The target was a bacterial phage-related protein, possibly a single domain of it, and the binder was a nanobody. The site spanned a helical face of the target and a neighboring strand and loop near its N-terminus. All structures and effects described here were computed, not measured, and real binding may differ.

Target sequence: MPRARRPLVWISRSKKVFDRFPDEVQVAMGRALVLVQEGAREIPSAKPLAQGILKGLGVVELIEDFDGDTYRTVYTAKIGSVVAILHAFKKKSTSGIATPQHEIRLIRDRYRAAVRLYSDKANRHRR

Starting nanobody, numbered sequentially along the chain: QVQLVESGGGVVQTGDSLMLSCTVSGHTVSRLSTGWFRQTPRKQREFVAAINLVLNIIIYGNSVKGRFTVSRDNAKNMVYLRMNSLKPEDTAVYFCAVDRGIVGFLQYPEDVDYWGQGTQVTVSS

Here is the predicted structure of the unmutated complex.
Amino acid sequence: MPRARRPLVWISRSKKVFDRFPDEVQVAMGRALVLVQEGAREIPSAKPLAQGILKGLGVVELIEDFDGDTYRTVYTAKIGSVVAILHAFKKKSTSGIATPQHEIRLIRDRYRAAVRLYSDKANRHRR
Amino acid sequence: QVQLVESGGGVVQTGDSLMLSCTVSGHTVSRLSTGWFRQTPRKQREFVAAINLVLNIIIYGNSVKGRFTVSRDNAKNMVYLRMNSLKPEDTAVYFCAVDRGIVGFLQYPEDVDYWGQGTQVTVSS
């Protein structure tokens, strides 16, 4: 594992939503995000998110079930030198497995914002 | 609301040790990422150290690694910075810093939700 951790940056309201997840969910996802920062090959609870307009973008979701609900945190490690957290949301267990289309579009929009802020030629601004 | 009050700054000599304290109110430190930054005139705040025991994360800035130790006392809701082998280059205002999320990677000033007022540390040659 590399000794340095890649910076982790939260896009838009993603941190505010994540901070409202149950503590157990935050801890489990936080431990996974540390592994992502360190470049680990296996990330617990991680699944590529290649649904629709996100196909090919290198977007990944962390998934945790807790108390009848499913929590998801969406990130990418393919923008510049950061791990960008694009979105966080709760999904009721009765809604099925697929990520709702409005979340997919929001993730794509935030991916674009992250590229503008954190691509290699924008890195000196760190936003 | 989270409030941070630093103490323990002062004037010391090269090679001395000093311990800074930060009293945190309005939230429990066991659920926070907490840490320390420092600032000299005309420079941006520099990361010194951060701790989040929920995630077993302790990180030090390169210039202080091996000399400084960050710790906390959950019962007193306090965060500490023990500074050993102090050098004139360590002279700065030291700020306690908090990220309210239990998954805070408090490495940049932009990550900080709350700052303390700062305490001056001056290391004489």

The starting design, which served as the first lead, reached the site mainly through CDR2 and CDR3. The first mutant, V103P, altered a CDR3 valine lying against target Phe18, Gln26 and Gly30. It was predicted to bind worse and could not be placed reliably on the target. Proline restricts the backbone and may have distorted the loop.

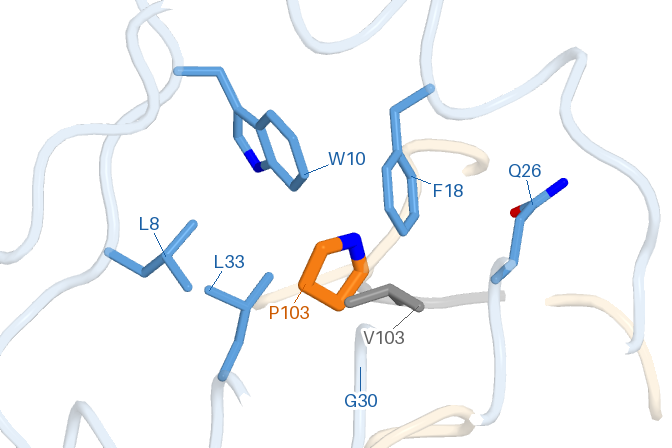
V103P overlaid on the earlier pose near target Phe18, Gln26 and Gly30, with the old side chain gray, the new one orange and target residues blue. The close-ups each come from a single predicted structure, whose polar contacts are dashed; the discussion ignores those that don't recur across predictions.

F105Y added a hydroxyl to the CDR3 ring that touched target Leu8, Val34 and Gln37. This was expected to hurt, and the binding mode became uncertain. A largely nonpolar patch may offer a hydroxyl no suitable partner.

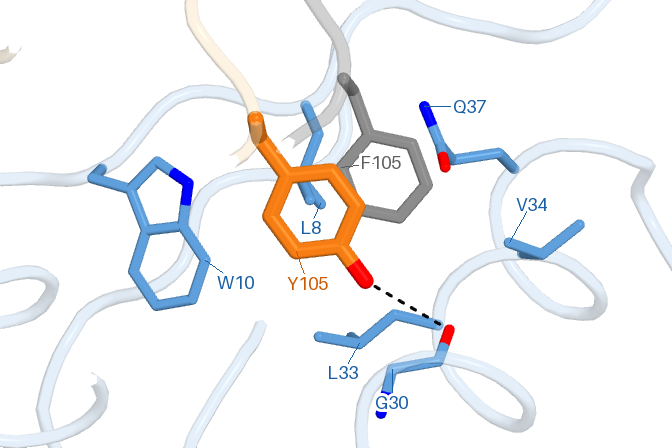
F105Y beside target Leu8, Val34 and Gln37.

In CDR2, L55W enlarged a leucine resting on target Gly30. The mutation was predicted to destabilize the complex, and no dependable arrangement emerged. Glycine lets a partner approach a helix closely, perhaps too closely to accommodate tryptophan.

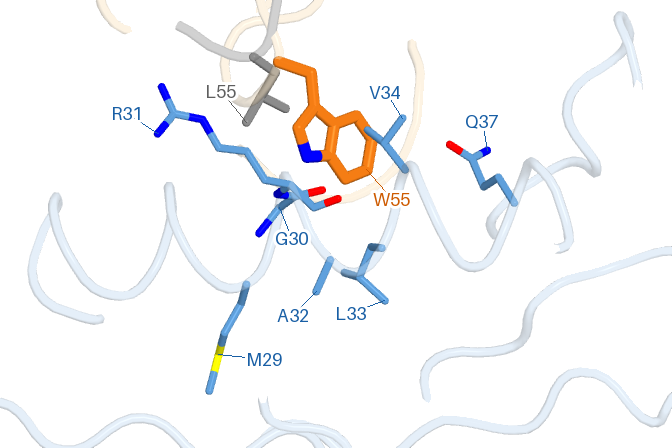
L55W overlaid on the earlier pose near target Gly30 and Arg31.

V103H put histidine at the valine's contact with target Phe18, Gln26 and Gly30. Weaker binding was predicted, with the nanobody's position unresolved. Together with proline, this suggested a preference for valine's compact, nonpolar shape on a normal backbone.

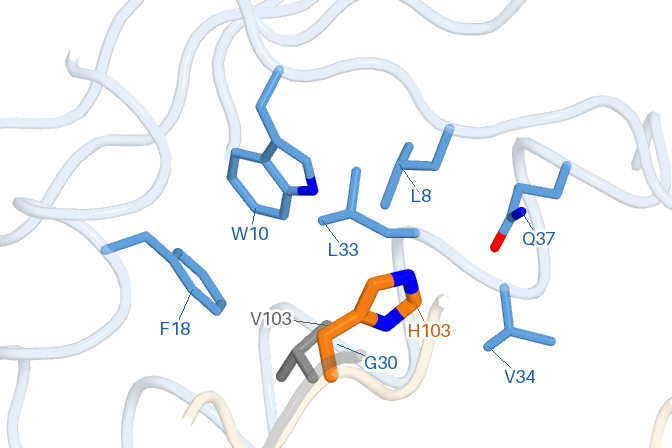
V103H among target Trp10, Phe18 and Gly30.

I102R introduced a positive charge where CDR3 leaned on target Asp23 and Gln26. It was expected to reduce affinity and gave no trustworthy geometry. Binder Arg31 already paired with that aspartate, so another arginine may have competed while sacrificing the isoleucine's packing.

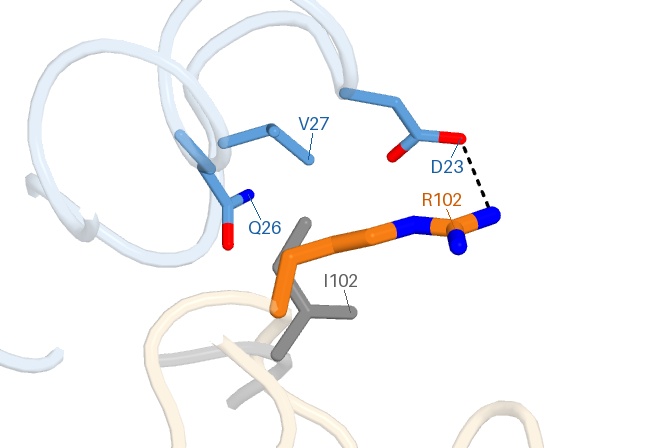
I102R near target Asp23 and Gln26.

Binder Asp99 formed a salt bridge with target Lys15 but also lay near the like-charged target Asp19. D99R reversed its charge. The mutant was predicted to bind more weakly, in no well-defined orientation. Pairing with the lysine probably mattered more than relieving the repulsion.

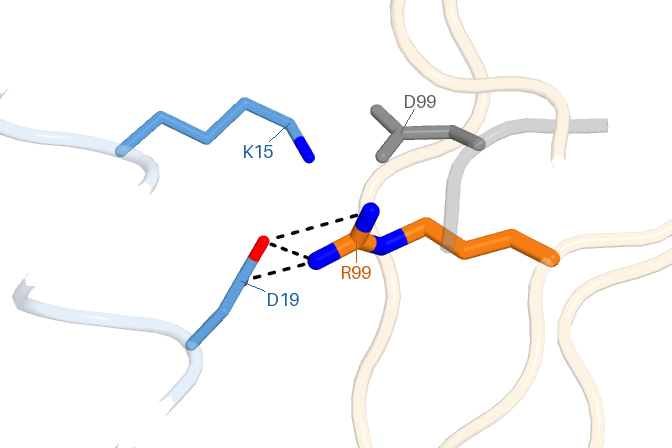
D99R with target Lys15 and Asp19.

F105V shrank the side chain facing target Leu8, Val34 and Gln37. The model predicted a less stable complex and could not settle its structure. Valine was presumably too short to cover the same surface.

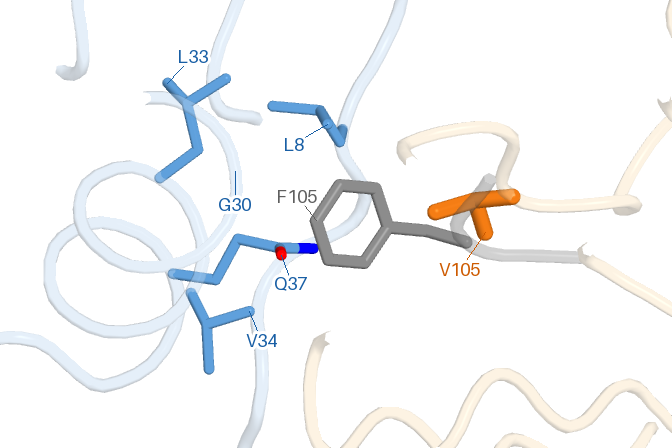
F105V facing target Leu8, Val34 and Gln37.

G101D placed an acid at a CDR3 glycine that only grazed target Lys15 and Asp19. This was expected to hurt, and the docking was unreliable. Repulsion from the target aspartate or lost backbone freedom could have been responsible.

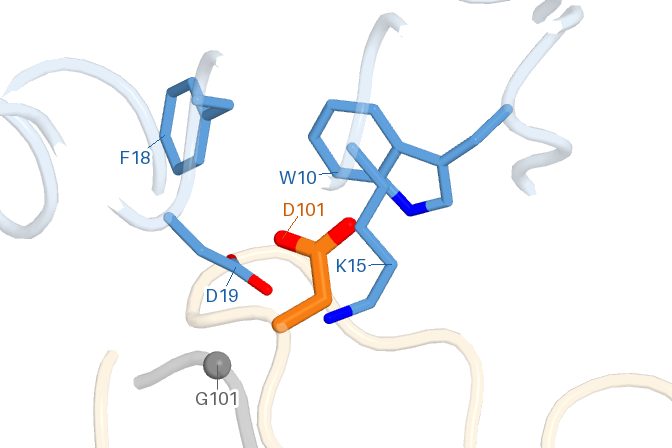
G101D overlaid on the earlier pose near target Lys15 and Asp19.

G101P put proline at the same glycine, on the fringe of target Lys15 and Asp19. Binding was predicted to be worse, again without a clear pose. Since charged and uncharged replacements both suffered, the loop may need glycine's flexibility or small size.

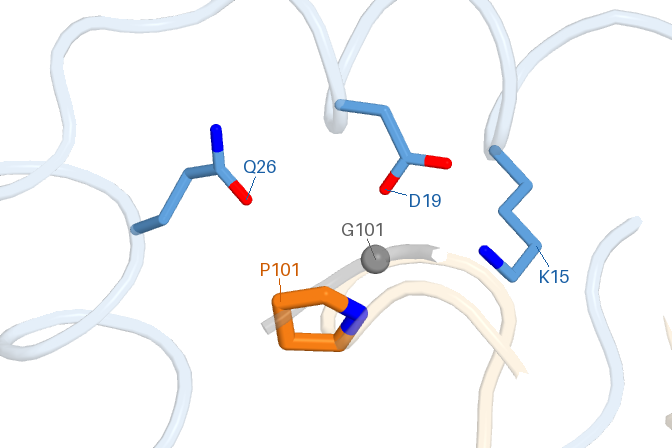
G101P near target Lys15, Asp19 and Gln26.

D111N neutralized a CDR3 aspartate that had no consistent contact with the target. It was expected to enhance affinity and became the current lead. Asn111 hydrogen-bonded to the backbone of target Leu8, plausibly because an amide can donate a hydrogen bond where a carboxylate cannot. Binder Phe105 traded target Val34 for Trp10 and Leu33, and binder Gln107 gained a hydrogen bond to target Gln37.

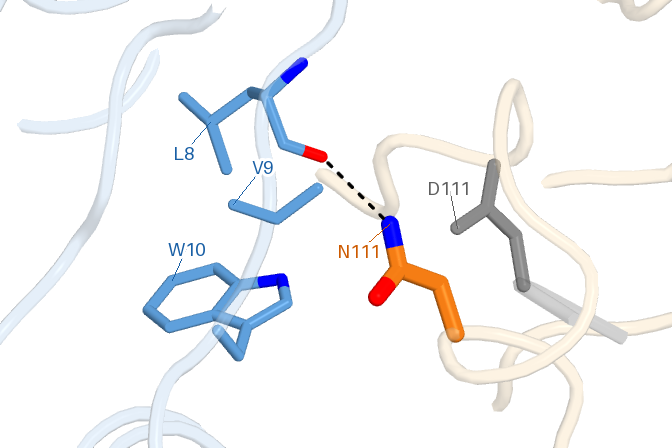
D111N alongside target Leu8, Val9 and Trp10.

On that background, I59Y replaced a CDR2 isoleucine touching target Arg5. The mutant was predicted to bind more tightly and took over as the lead. Tyr59 kept that contact and reached target Gln37, both packing and hydrogen-bonding there, while binder Ile58 gained a backbone hydrogen bond to target Arg5. Tyrosine's length and polar tip likely let it bridge the loop and helix.

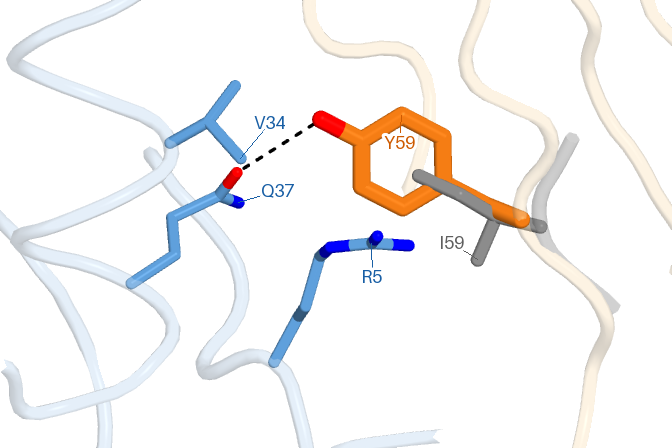
I59Y with target Arg5, Val34 and Gln37.

F105L removed the aromatic ring, which now sat among target Leu8, Trp10, Leu33 and Gln37. It was predicted to destabilize the complex severely. Leucine held only target Leu8, and losses elsewhere included the salt bridge from binder Asp113 to target Lys15. Hydrophobicity alone seemed insufficient to replace the broad, flat ring.

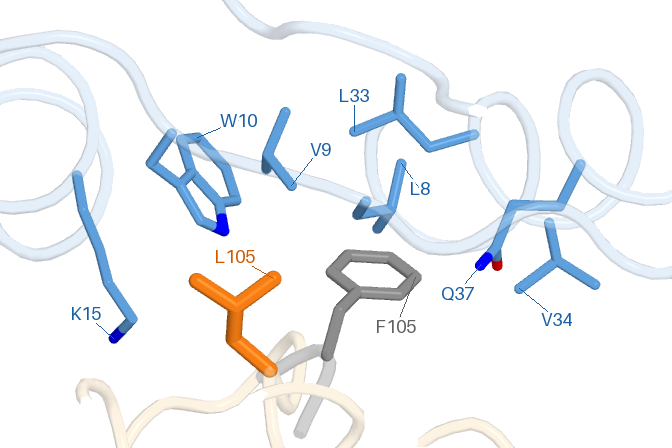
F105L among target Leu8, Trp10, Leu33 and Gln37.

V54I lengthened a CDR2 valine that rested on target Val27. Predicted binding was essentially unchanged, so the lead kept valine. Isoleucine merely brushed target Val27 and Arg31, suggesting that the extra carbon found nothing useful to fill.

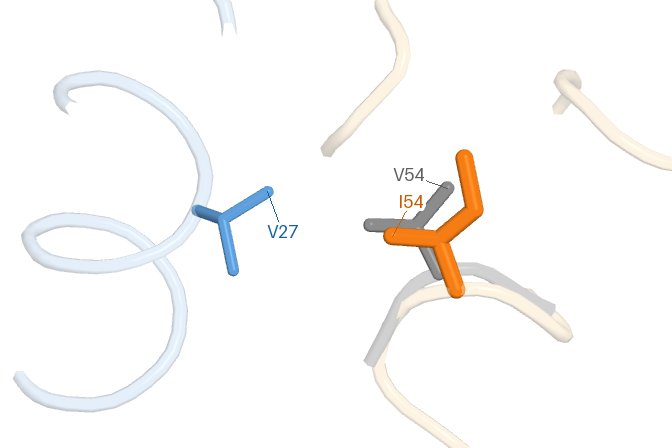
V54I next to target Val27.

N111R exchanged the asparagine bonded to the target's Leu8 backbone for a long, charged residue. A steep drop in affinity was expected. Arginine instead packed against target Trp10 and hydrogen-bonded to its backbone, while binder Gln107 lost its bond to the backbone of target Arg5. The longer side chain may have shifted CDR3 along a strand better matched by a short, neutral donor.

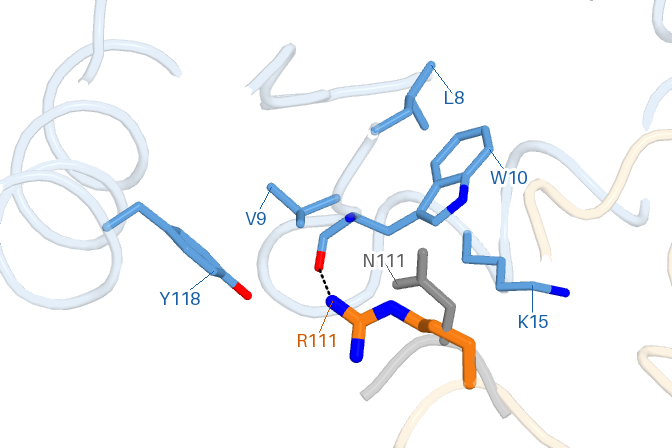
N111R beside target Leu8, Val9 and Trp10.

F105N put a small polar residue into the contact with target Leu8, Trp10, Leu33 and Gln37. This mutant was predicted to bind much worse. Asparagine only skimmed target Pro7, Leu8 and Gln37, and binder Gln107 lost its hydrogen bonds to target Arg5 and Gln37. The ring apparently supported the surrounding loop as well as making its own contacts.

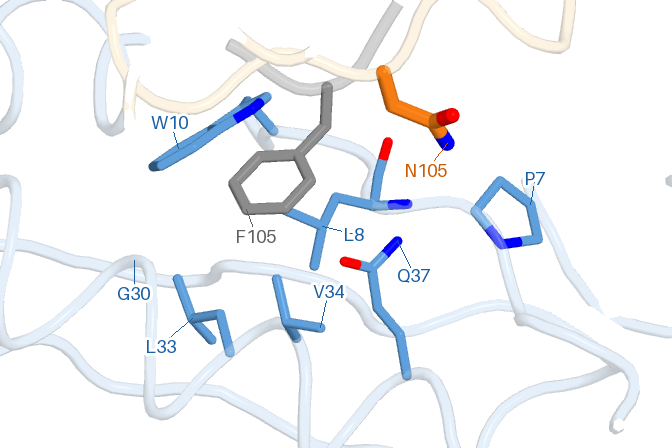
F105N near target Pro7, Leu8 and Gln37.

Y108L trimmed a CDR3 tyrosine that contacted target Pro7, Val9, Val82 and Tyr118. It was expected to help greatly and became the current lead, carrying both earlier accepted mutations. Leucine retained only target Pro7, but binder Glu110 now packed against target Tyr118 and hydrogen-bonded to it. The bulky ring may have obstructed that approach, although the contacts alone did not explain so large a gain.

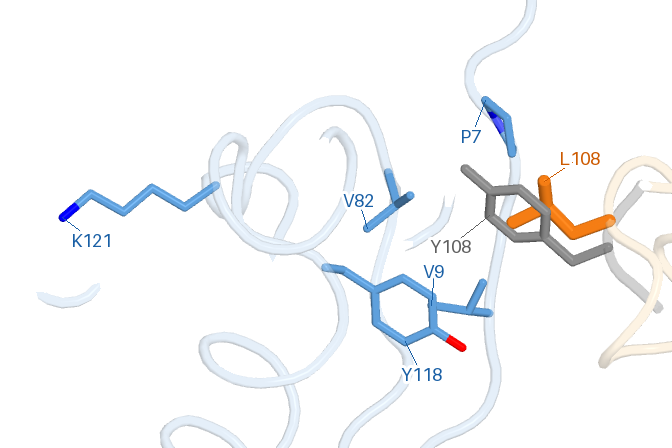
Y108L with target Pro7, Val9, Val82 and Tyr118.

Y59V shortened the CDR2 residue spanning target Arg5 and Gln37. The complex was predicted to be less stable. Valine touched only the arginine, and binder Ile57 and Ile58 lost their contacts with that target residue. Like the original isoleucine, valine probably lacked the reach and polar group needed for target Gln37.

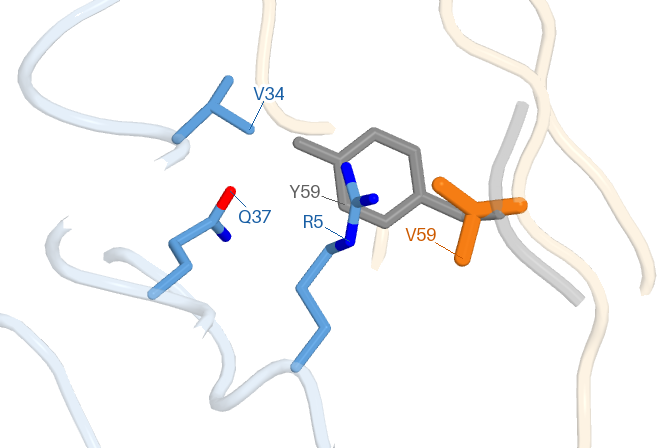
Y59V near target Arg5, Val34 and Gln37.

F105I placed a branched aliphatic residue at the ring's contact with target Leu8, Trp10, Leu33 and Gln37. It was predicted to bind far more weakly. Isoleucine kept target Leu8 and Gln37 but missed Trp10 and Leu33, and binder Tyr59 stopped packing on target Gln37. Every replacement tried here fared worse, consistent with a patch that favors a plain aromatic ring.

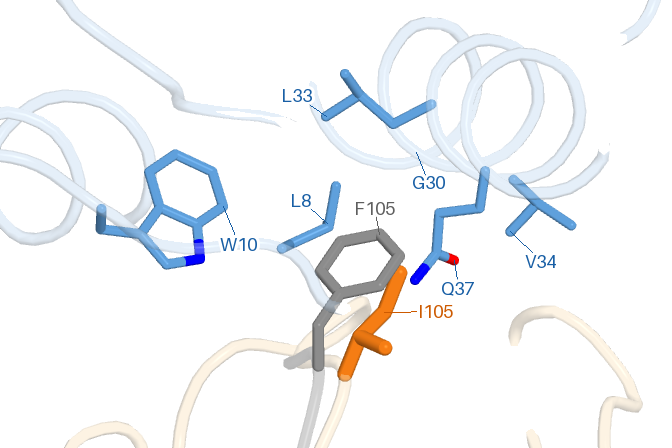
F105I among target Leu8, Trp10, Leu33 and Gln37.

The best design overall was I59Y/Y108L/D111N. It was predicted to bind much better than the starting nanobody, with a confidently modelled interface.

Final sequence: QVQLVESGGGVVQTGDSLMLSCTVSGHTVSRLSTGWFRQTPRKQREFVAAINLVLNIIYYGNSVKGRFTVSRDNAKNMVYLRMNSLKPEDTAVYFCAVDRGIVGFLQLPENVDYWGQGTQVTVSS

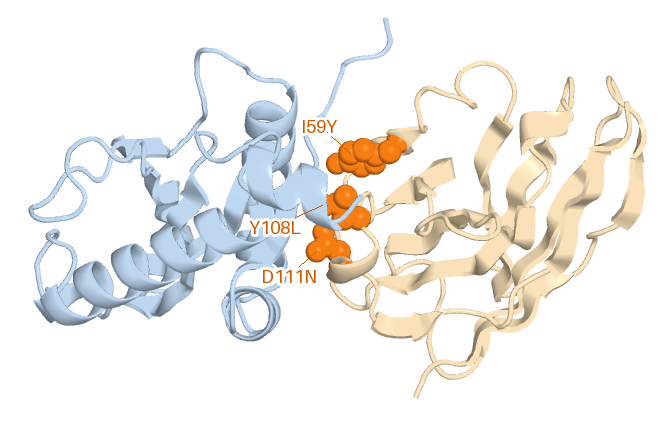
The final complex, with the target pale blue, the binder pale orange and the mutated side chains as orange spheres.

For this target, the predictions favored a nonpolar CDR3 core: phenylalanine at binder position 105 against target Leu8, Trp10, Leu33 and Gln37, valine at 103 against target Phe18 and Gly30, and isoleucine at 102 against target Asp23 and Gln26. Around it, they favored a short, neutral hydrogen-bond donor at 111 for the target strand, a tyrosine at 59 spanning target Arg5 and Gln37, and an acid at 99 facing target Lys15. Leucine was preferred to tyrosine at 108, perhaps leaving binder Glu110 room to meet target Tyr118. Salt bridges from binder Arg31, Glu110 and Asp113 to target Asp23, Arg126 and Lys15, respectively, completed the modelled interface but were not tested by mutation.

The predictions argued against shrinking Phe105 or adding a hydroxyl to it, replacing Gly101, and putting proline or histidine at 103. They also disfavored tryptophan at 55, short aliphatic residues at 59, and arginine at 99, 102 or 111.